Interviewer: The binder covers a patch of helix, strand and neighbouring loops on a two-component system response regulator from Spirochaetota.

The target is: MIRGLIVDDAAIMRLRLREILEPRYEIVAEAGDGNEAIEMYDRYKPDFITLDISMPNTNGMEALEILMQRTPPPRIIIVSAVGQQRLVIKALQGGAKDFVIKPFESPRVLKAVERVMSNGTNPG

The starting minibinder, 64 residues long, is: SKEEKKKRLDKLIDELEKEAKKALKAAKEKAKKDPDMTDVDEIDLYQEGLSDIIEDFKKKLAKQ

Here is the predicted structure of the unmutated complex.
């Protein structure tokens, strides 16, 4: 079963993402900041991560950079707010595989996970 | 040089950001015209536009 990690400093957003993802995927951990995200990744080795890039305690971009150095690097889906398009662009350049902009419904989130998990090769 | 490559990437990112702002404005205008459109629907339109813009960017980078 495909295993995920949810990273967002808002407990309500983590709950919403868990509700959307758990029918199809195993959520093995949650994290409230970038340091915790790295710890949870190293402990649980999830297949994908949903990563909020606007977290104030640890920049989500810093966590992304560190996680992308892992072997193999996790498949990261960026979660962002409207108006953060520059950060989304930079995160995708840095190795993130897809993104979702808040507010969202189930189909958008599930499509993003399906897309990043279904490629046996990197998207070209 | 490193400095020249960074300037070109920053310029491309600036261009992408301008296109993304146009997509956001278009989504907002469509939402004003459609009383049935929710905030989620508006963001879905914006995200689709942004995805298209980023896909075009990836194609340009692959050509370089």
């Amino acid at each position: 079963m495909i295993r995920g990690l949810i990273v967002d400093d808002a407990a309500i957003m983590r709950l919403r993402l868990r509700e959307i993802l758990e029918p199809r995927y195993e959520i093995v951990a949650e994290a409230g900041d970038g340091n915790e995200a790295i710890e949870m990744y190293d402990r649980y080795k999830p297949d994908f991560i949903t990563l909020d890039i606007s977290m104030p305690n640890t920049n989500g971009m810093e966590a992304l950079e560190i996680l992308m150095q892992r072997t193999p690097p996790p498949r990261i889906i960026i979660v962002s707010a409207v108006g953060q398009q520059r950060l989304v662009i930079k995160a995708l350049q840095g190795g993130a595989k897809d993104f979702v902009i808040k507010p969202f419904e189930s189909p958008r989130v599930l499509k993003a996970v399906e897309r990043v998990m279904s490629n046996g090769t990197n998207p070209g | 040089s490193k400095e020249e490559k960074k300037k070109r990437l920053d310029k491309l990112i600036d261009e992408l950001e301008k296109e993304a702002k146009k997509a956001l404005k278009a989504a907002k205008e469509k939402a004003k015209k459609d009383p049935d459109m929710t905030d989620v629907d508006e963001i879905d339109l914006y995200q689709e536009g942004l995805s298209d813009i980023i896909e075009d960017f990836k194609k340009k980078l692959a050509k370089q």

How do they meet?

Designer: Every structure and outcome here is computed, and none of these binders has been made or measured. The binder's first helix lies against the target's Gln85, Arg86 and Ile89. Its second follows the target strand from Phe99 to Ile101 and reaches Arg108.

Interviewer: With that binder as the baseline, what does I13M/Q47K/E48D do?

Designer: It ranks lower, with no reliable pose. In the baseline, binder Ile13 rests on the target helix, Glu48 is peripheral, and Gln47 hydrogen-bonds to the backbone of target Phe99 and Ile101. Lysine cannot both donate and accept hydrogen bonds as an amide does, which may matter.

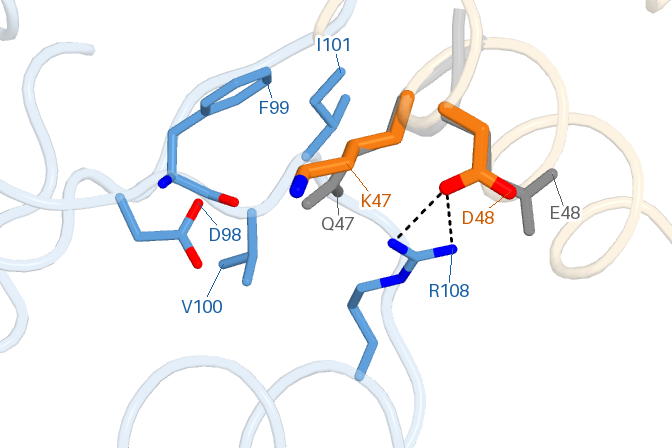
Q47K and E48D near target Phe99, Ile101 and Arg108, with old side chains gray, new ones orange and target residues blue. The close-ups each come from a single predicted structure, whose polar contacts are dashed; the discussion ignores those that don't recur across predictions.

Interviewer: What about L16Y/E17H/L50W?

Designer: The predicted effect is negative, and the new contacts are uncertain. Histidine gives up the charge pairing binder Glu17 with target Arg86, while tryptophan may be too bulky where binder Leu50 meets target Gln85 and Phe99.

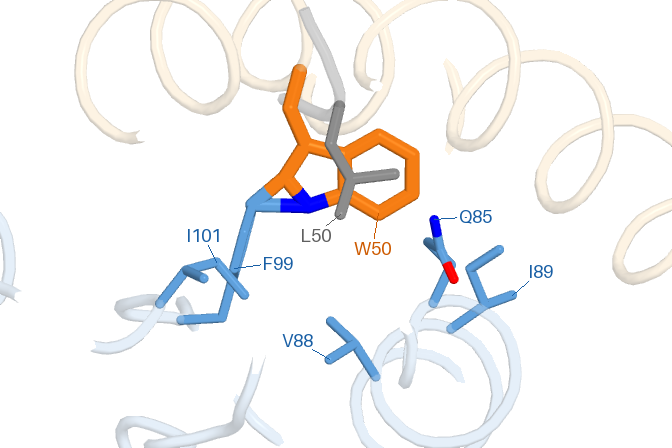
L50W beside target Gln85, Ile89 and Phe99.

Interviewer: And D14E/E17Q/D44Q?

Designer: This design ranks lower and cannot be placed confidently. All three original acids form salt bridges, with target Arg86 or Arg108. Lengthening one and neutralizing the others could weaken that pairing.

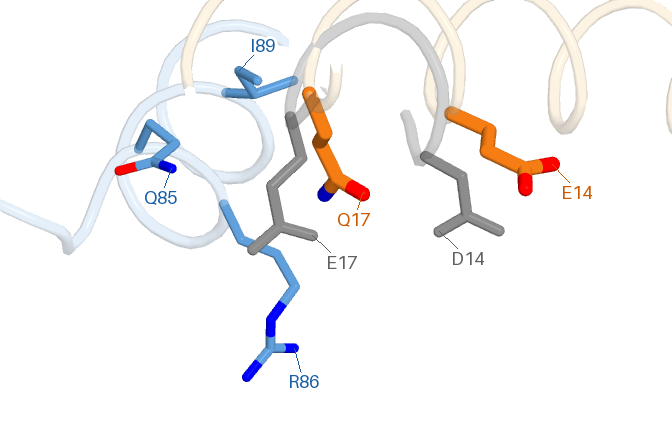
E17Q and D14E near target Arg86.

Interviewer: How does L16I/A20T/D44Q fare?

Designer: It is predicted to impair binding. Binder Leu16 and Ala20 originally touch target Ile89 and Gln85. Their beta-branched replacements suit helices less well, but without a dependable pose that explanation is tentative.

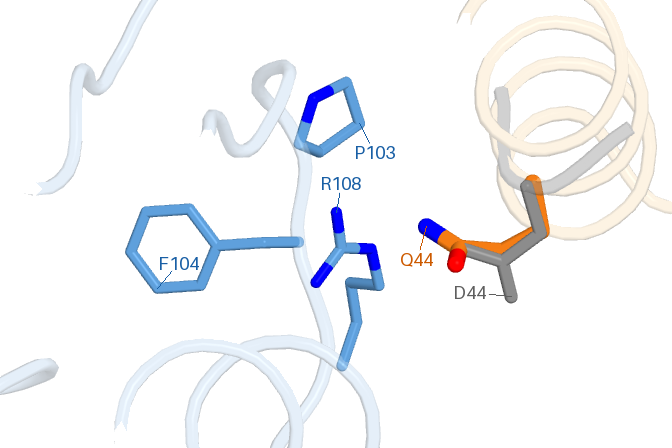
D44Q near target Pro103 and Arg108.

Interviewer: What happens with E17D/I43H/S51M?

Designer: It ranks lower, its placement unresolved. Binder Ile43 normally nestles against target Val82, Ile101 and Pro103, a nonpolar patch that may suit histidine poorly. Aspartate also shortens the acid reaching toward target Arg86.

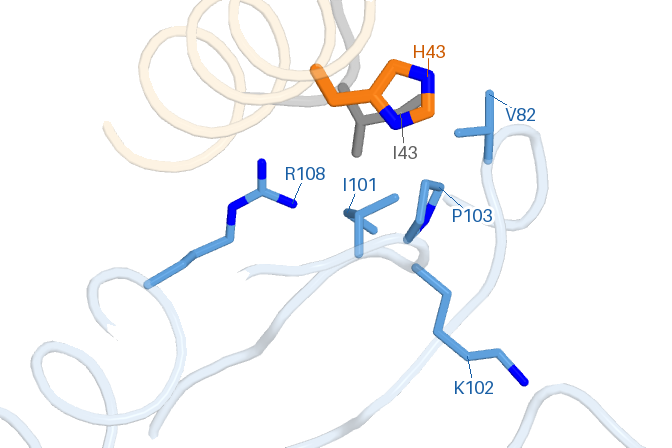
I43H among target Val82, Ile101 and Pro103.

Interviewer: And with D44S/Y46A/S51T?

Designer: The predicted effect is negative, and no clear pose emerges. Alanine removes the binder's Tyr46 ring from target Ile101, along with its hydrogen bond to Gln85. That is a plausible cost, though inseparable from the other mutations.

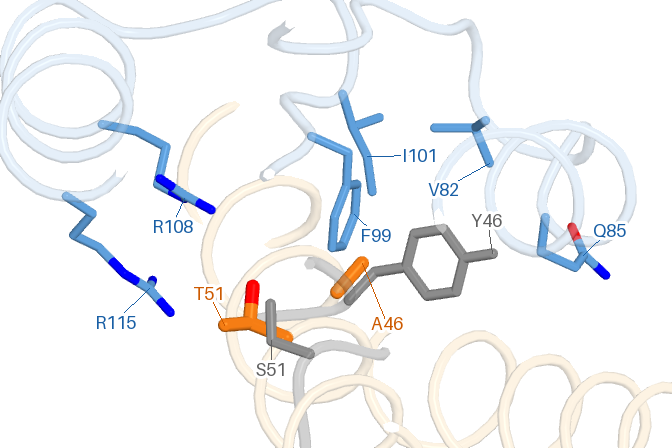
Y46A and S51T near target Gln85, Phe99 and Ile101.

Interviewer: Where does D10H/E17W/Q47G land?

Designer: It ranks far lower, with no trustworthy pose. The binder gives up both the Glu17 salt bridge and the Gln47 bonds to the target strand. Glycine may also loosen the second helix.

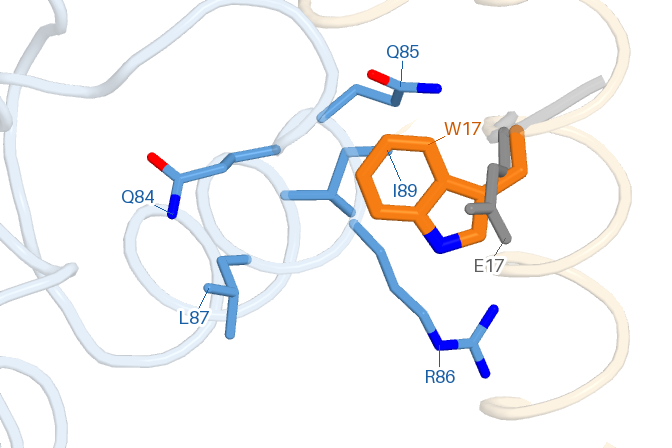
E17W, overlaid on the baseline pose, near target Gln85 and Arg86.

Interviewer: What does I13D/K21R/F57W do?

Designer: The ranking is essentially unchanged. Binder Asp13 loses isoleucine's packing against target Arg86, Ile89 and Lys90, while binder Trp57 gains contact with target Ile89 and Gln93. These may offset each other, with binder position 21 remaining marginal. The starting design stays the baseline.

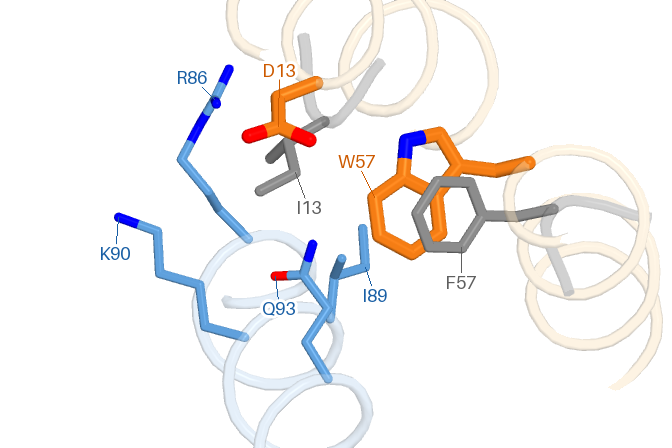
I13D and F57W near target Arg86, Ile89 and Gln93.

Interviewer: How about I13E/I43P/F57Y?

Designer: It ranks lower, and its geometry is uncertain. Proline replaces binder Ile43, which meets target Ile101 and Pro103. Lacking a backbone amide hydrogen, it could distort the second helix.

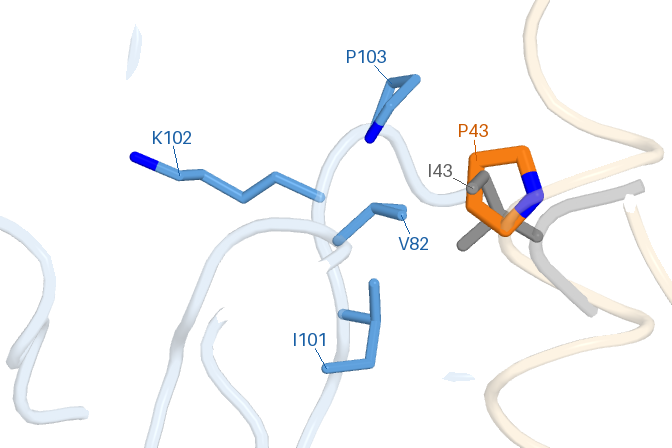
I43P beside target Ile101 and Pro103.

Interviewer: And D14K/E17K/Q47Y?

Designer: It is predicted to impair binding severely. There is no convincing pose, but lysines replacing the acids around target Arg86 would probably repel it. Tyrosine also removes the amide that bonds to the target strand.

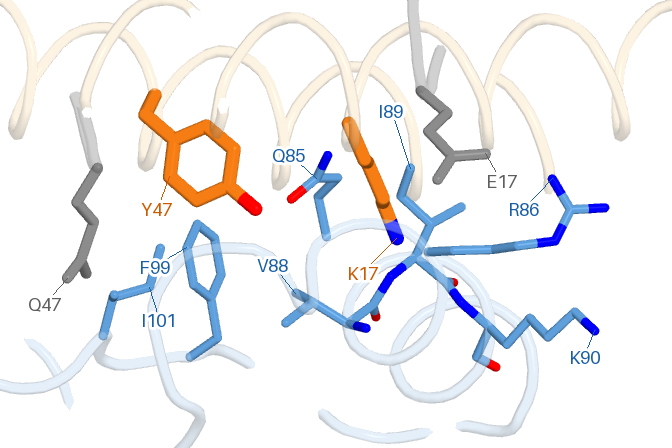
Q47Y and E17K, overlaid on the baseline pose, near target Arg86, Phe99 and Ile101.

Interviewer: What comes of I13V/L16Y/L61A?

Designer: It ranks far higher and becomes the baseline. Binder Val13 keeps target Arg86 and Ile89 but loses Lys90, while binder Tyr16 only grazes Ile89 and Ala61 remains peripheral. The binder's Phe57 now settles against target Ile89 and Gln93. Smaller side chains may let the helices reseat, though the contacts hardly explain so large a gain.

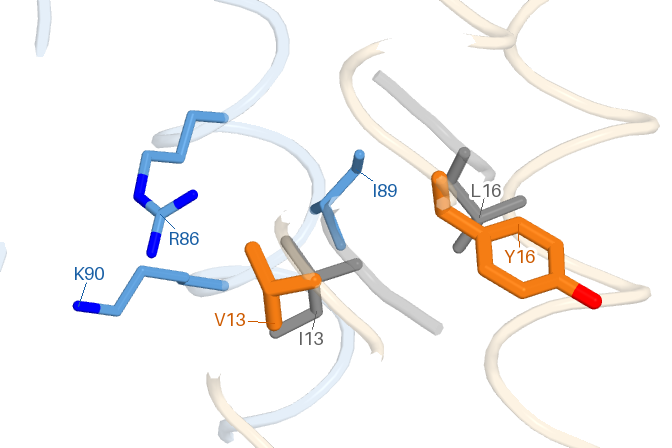
I13V and L16Y near target Arg86, Ile89 and Lys90.

Interviewer: From there, what does Y16A/D44S/L50F do?

Designer: The predicted effect is positive, and all three mutations carry forward. Binder Phe50 retains leucine's contacts with target Gln85 and Phe99 and adds Val88 and Ile89, suggesting that it better fills the space between helix and strand. Binder Ala16 restores packing against Ile89. The gain comes even though binder Ser44 abandons the salt bridge to target Arg108.

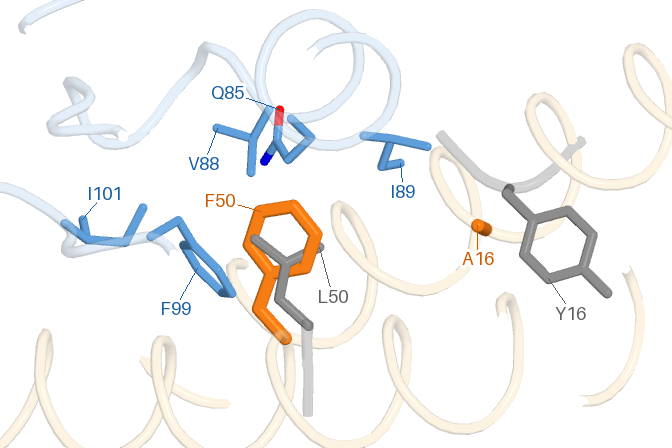
L50F and Y16A near target Val88, Ile89 and Phe99.

Interviewer: How does V13Q/S51W/E55T compare?

Designer: It ranks far lower. Binder Gln13 keeps target Ile89 and adds Arg86, binder Trp51 keeps target Phe99 and adds Asp98, and position 55 stays off the interface. These extra contacts do not explain the drop.

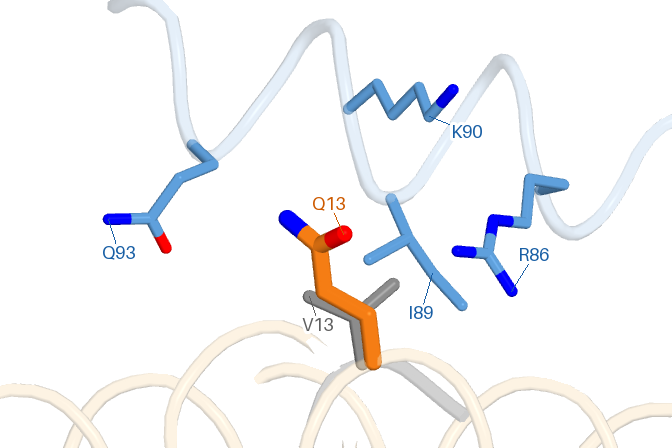
V13Q beside target Arg86 and Ile89.

Interviewer: What about V13I/A16L/F50L?

Designer: The predicted effect is strongly negative. Although binder Ile13 touches more of the target helix, Leu50 holds only target Phe99. Binder Gln47 loses its bond to that residue's backbone, and binder Phe57 leaves target Ile89. I infer that small first-helix residues and the larger ring fit better as a set.

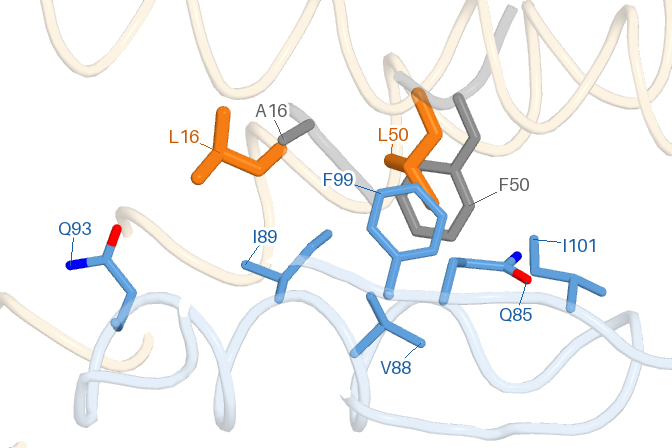
F50L and A16L near target Val88, Ile89 and Phe99.

Interviewer: And E17L/F50L/E55Y?

Designer: This design ranks far lower. Binder Leu17 lies against the target helix, but the salt bridges from positions 14 and 17 to target Arg86 disappear. Binder Leu50 loses target Val88 and Ile89. Either loss could outweigh the new contact between binder Tyr55 and target Pro123.

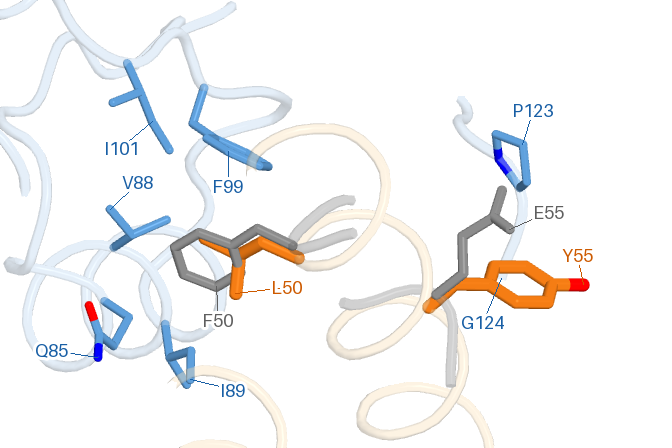
F50L and E55Y with target Ile89, Phe99 and Pro123.

Interviewer: What happens with V13G/A16Q/I54V?

Designer: It is predicted to impair binding. Binder Gln16 still meets target Ile89, but Gly13 scarcely reaches it, Phe57 loses it, and Val54 trades it for target Phe99. Thinner nonpolar cover over Ile89 may be the cost.

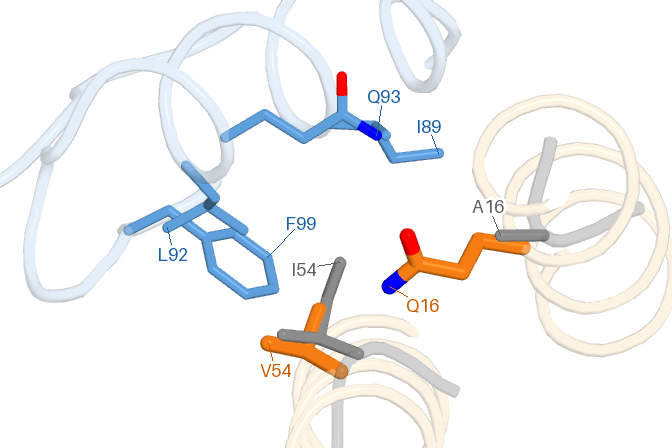
I54V and A16Q near target Ile89, Leu92 and Phe99.

Interviewer: How does L9Q/D39E/I43V fare?

Designer: It ranks higher and becomes the baseline. The binder's longer Glu39 reaches target Pro103, where aspartate makes no lasting contact, and binder Val40 joins it. Binder Val43 keeps target Ile101 and Pro103, while binder Gln9 stays marginal. A closer fit around the loop may outweigh binder Asp41 approaching the like-charged target Glu105.

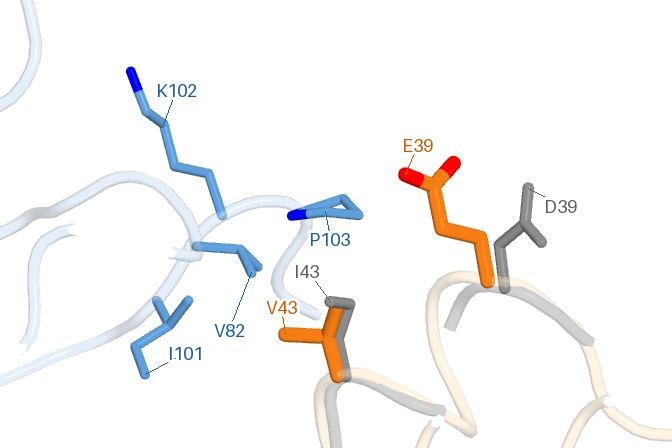
I43V and D39E near target Ile101 and Pro103.

Interviewer: And V13W/K21N/Q47E?

Designer: The predicted effect is strongly negative. Binder Glu47 gains a salt bridge to target Arg108 but loses the backbone bond to Phe99, probably because a carboxylate cannot donate a hydrogen bond. Binder Trp13 shifts from target Arg86 and Lys90 toward Gln93, and binder Ala16 loses target Ile89. A new hydrogen bond from binder Asn21 to target Gln85 does not appear to compensate.

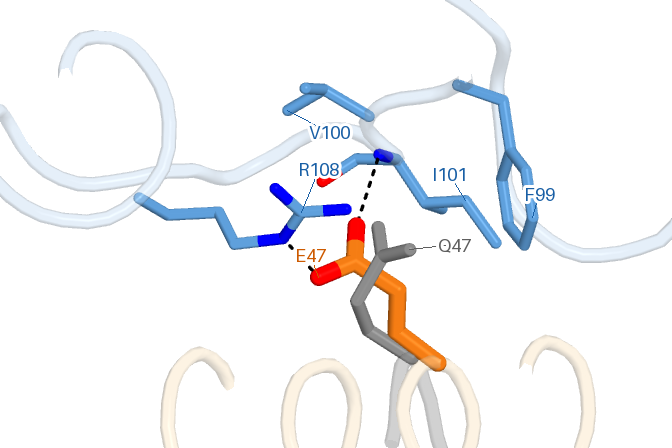
Q47E beside target Phe99, Ile101 and Arg108.

Interviewer: Which design is best overall?

Designer: The one carrying L9Q/I13V/L16A/D39E/I43V/D44S/L50F/L61A, which ranks far higher than the start and has a confidently modelled interface.

Its sequence is: SKEEKKKRQDKLVDEAEKEAKKALKAAKEKAKKDPDMTEVDEVSLYQEGFSDIIEDFKKKAAKQ

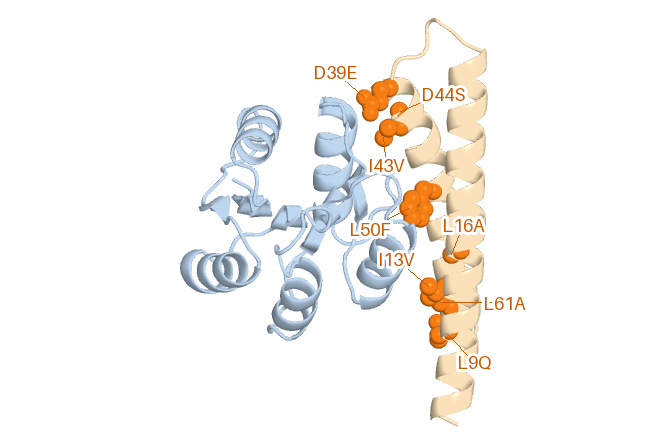
The final complex, with the target pale blue, the binder pale orange and side chains that differ from the start as orange spheres.

Interviewer: What does this target want from a binder?

Designer: Since the mutations come in groups, individual preferences are inferences. The predictions favor a nonpolar centre, with binder Phe50, Ile54 and Phe57 covering target Ile89 and its surroundings, beside compact Val13 and Ala16. Binder Glu39, Val40 and Val43 cover target Pro103.

Around that centre, they favor acids at binder positions 14 and 17 for target Arg86, tyrosine at 46 for target Gln85 and Ile101, and glutamine at 47 for the strand backbone. A salt bridge to target Arg108 appears dispensable. They disfavor designs that remove the acids facing Arg86, replace binder Gln47, shrink Phe50 to leucine, or put proline or glycine into the contacting helices.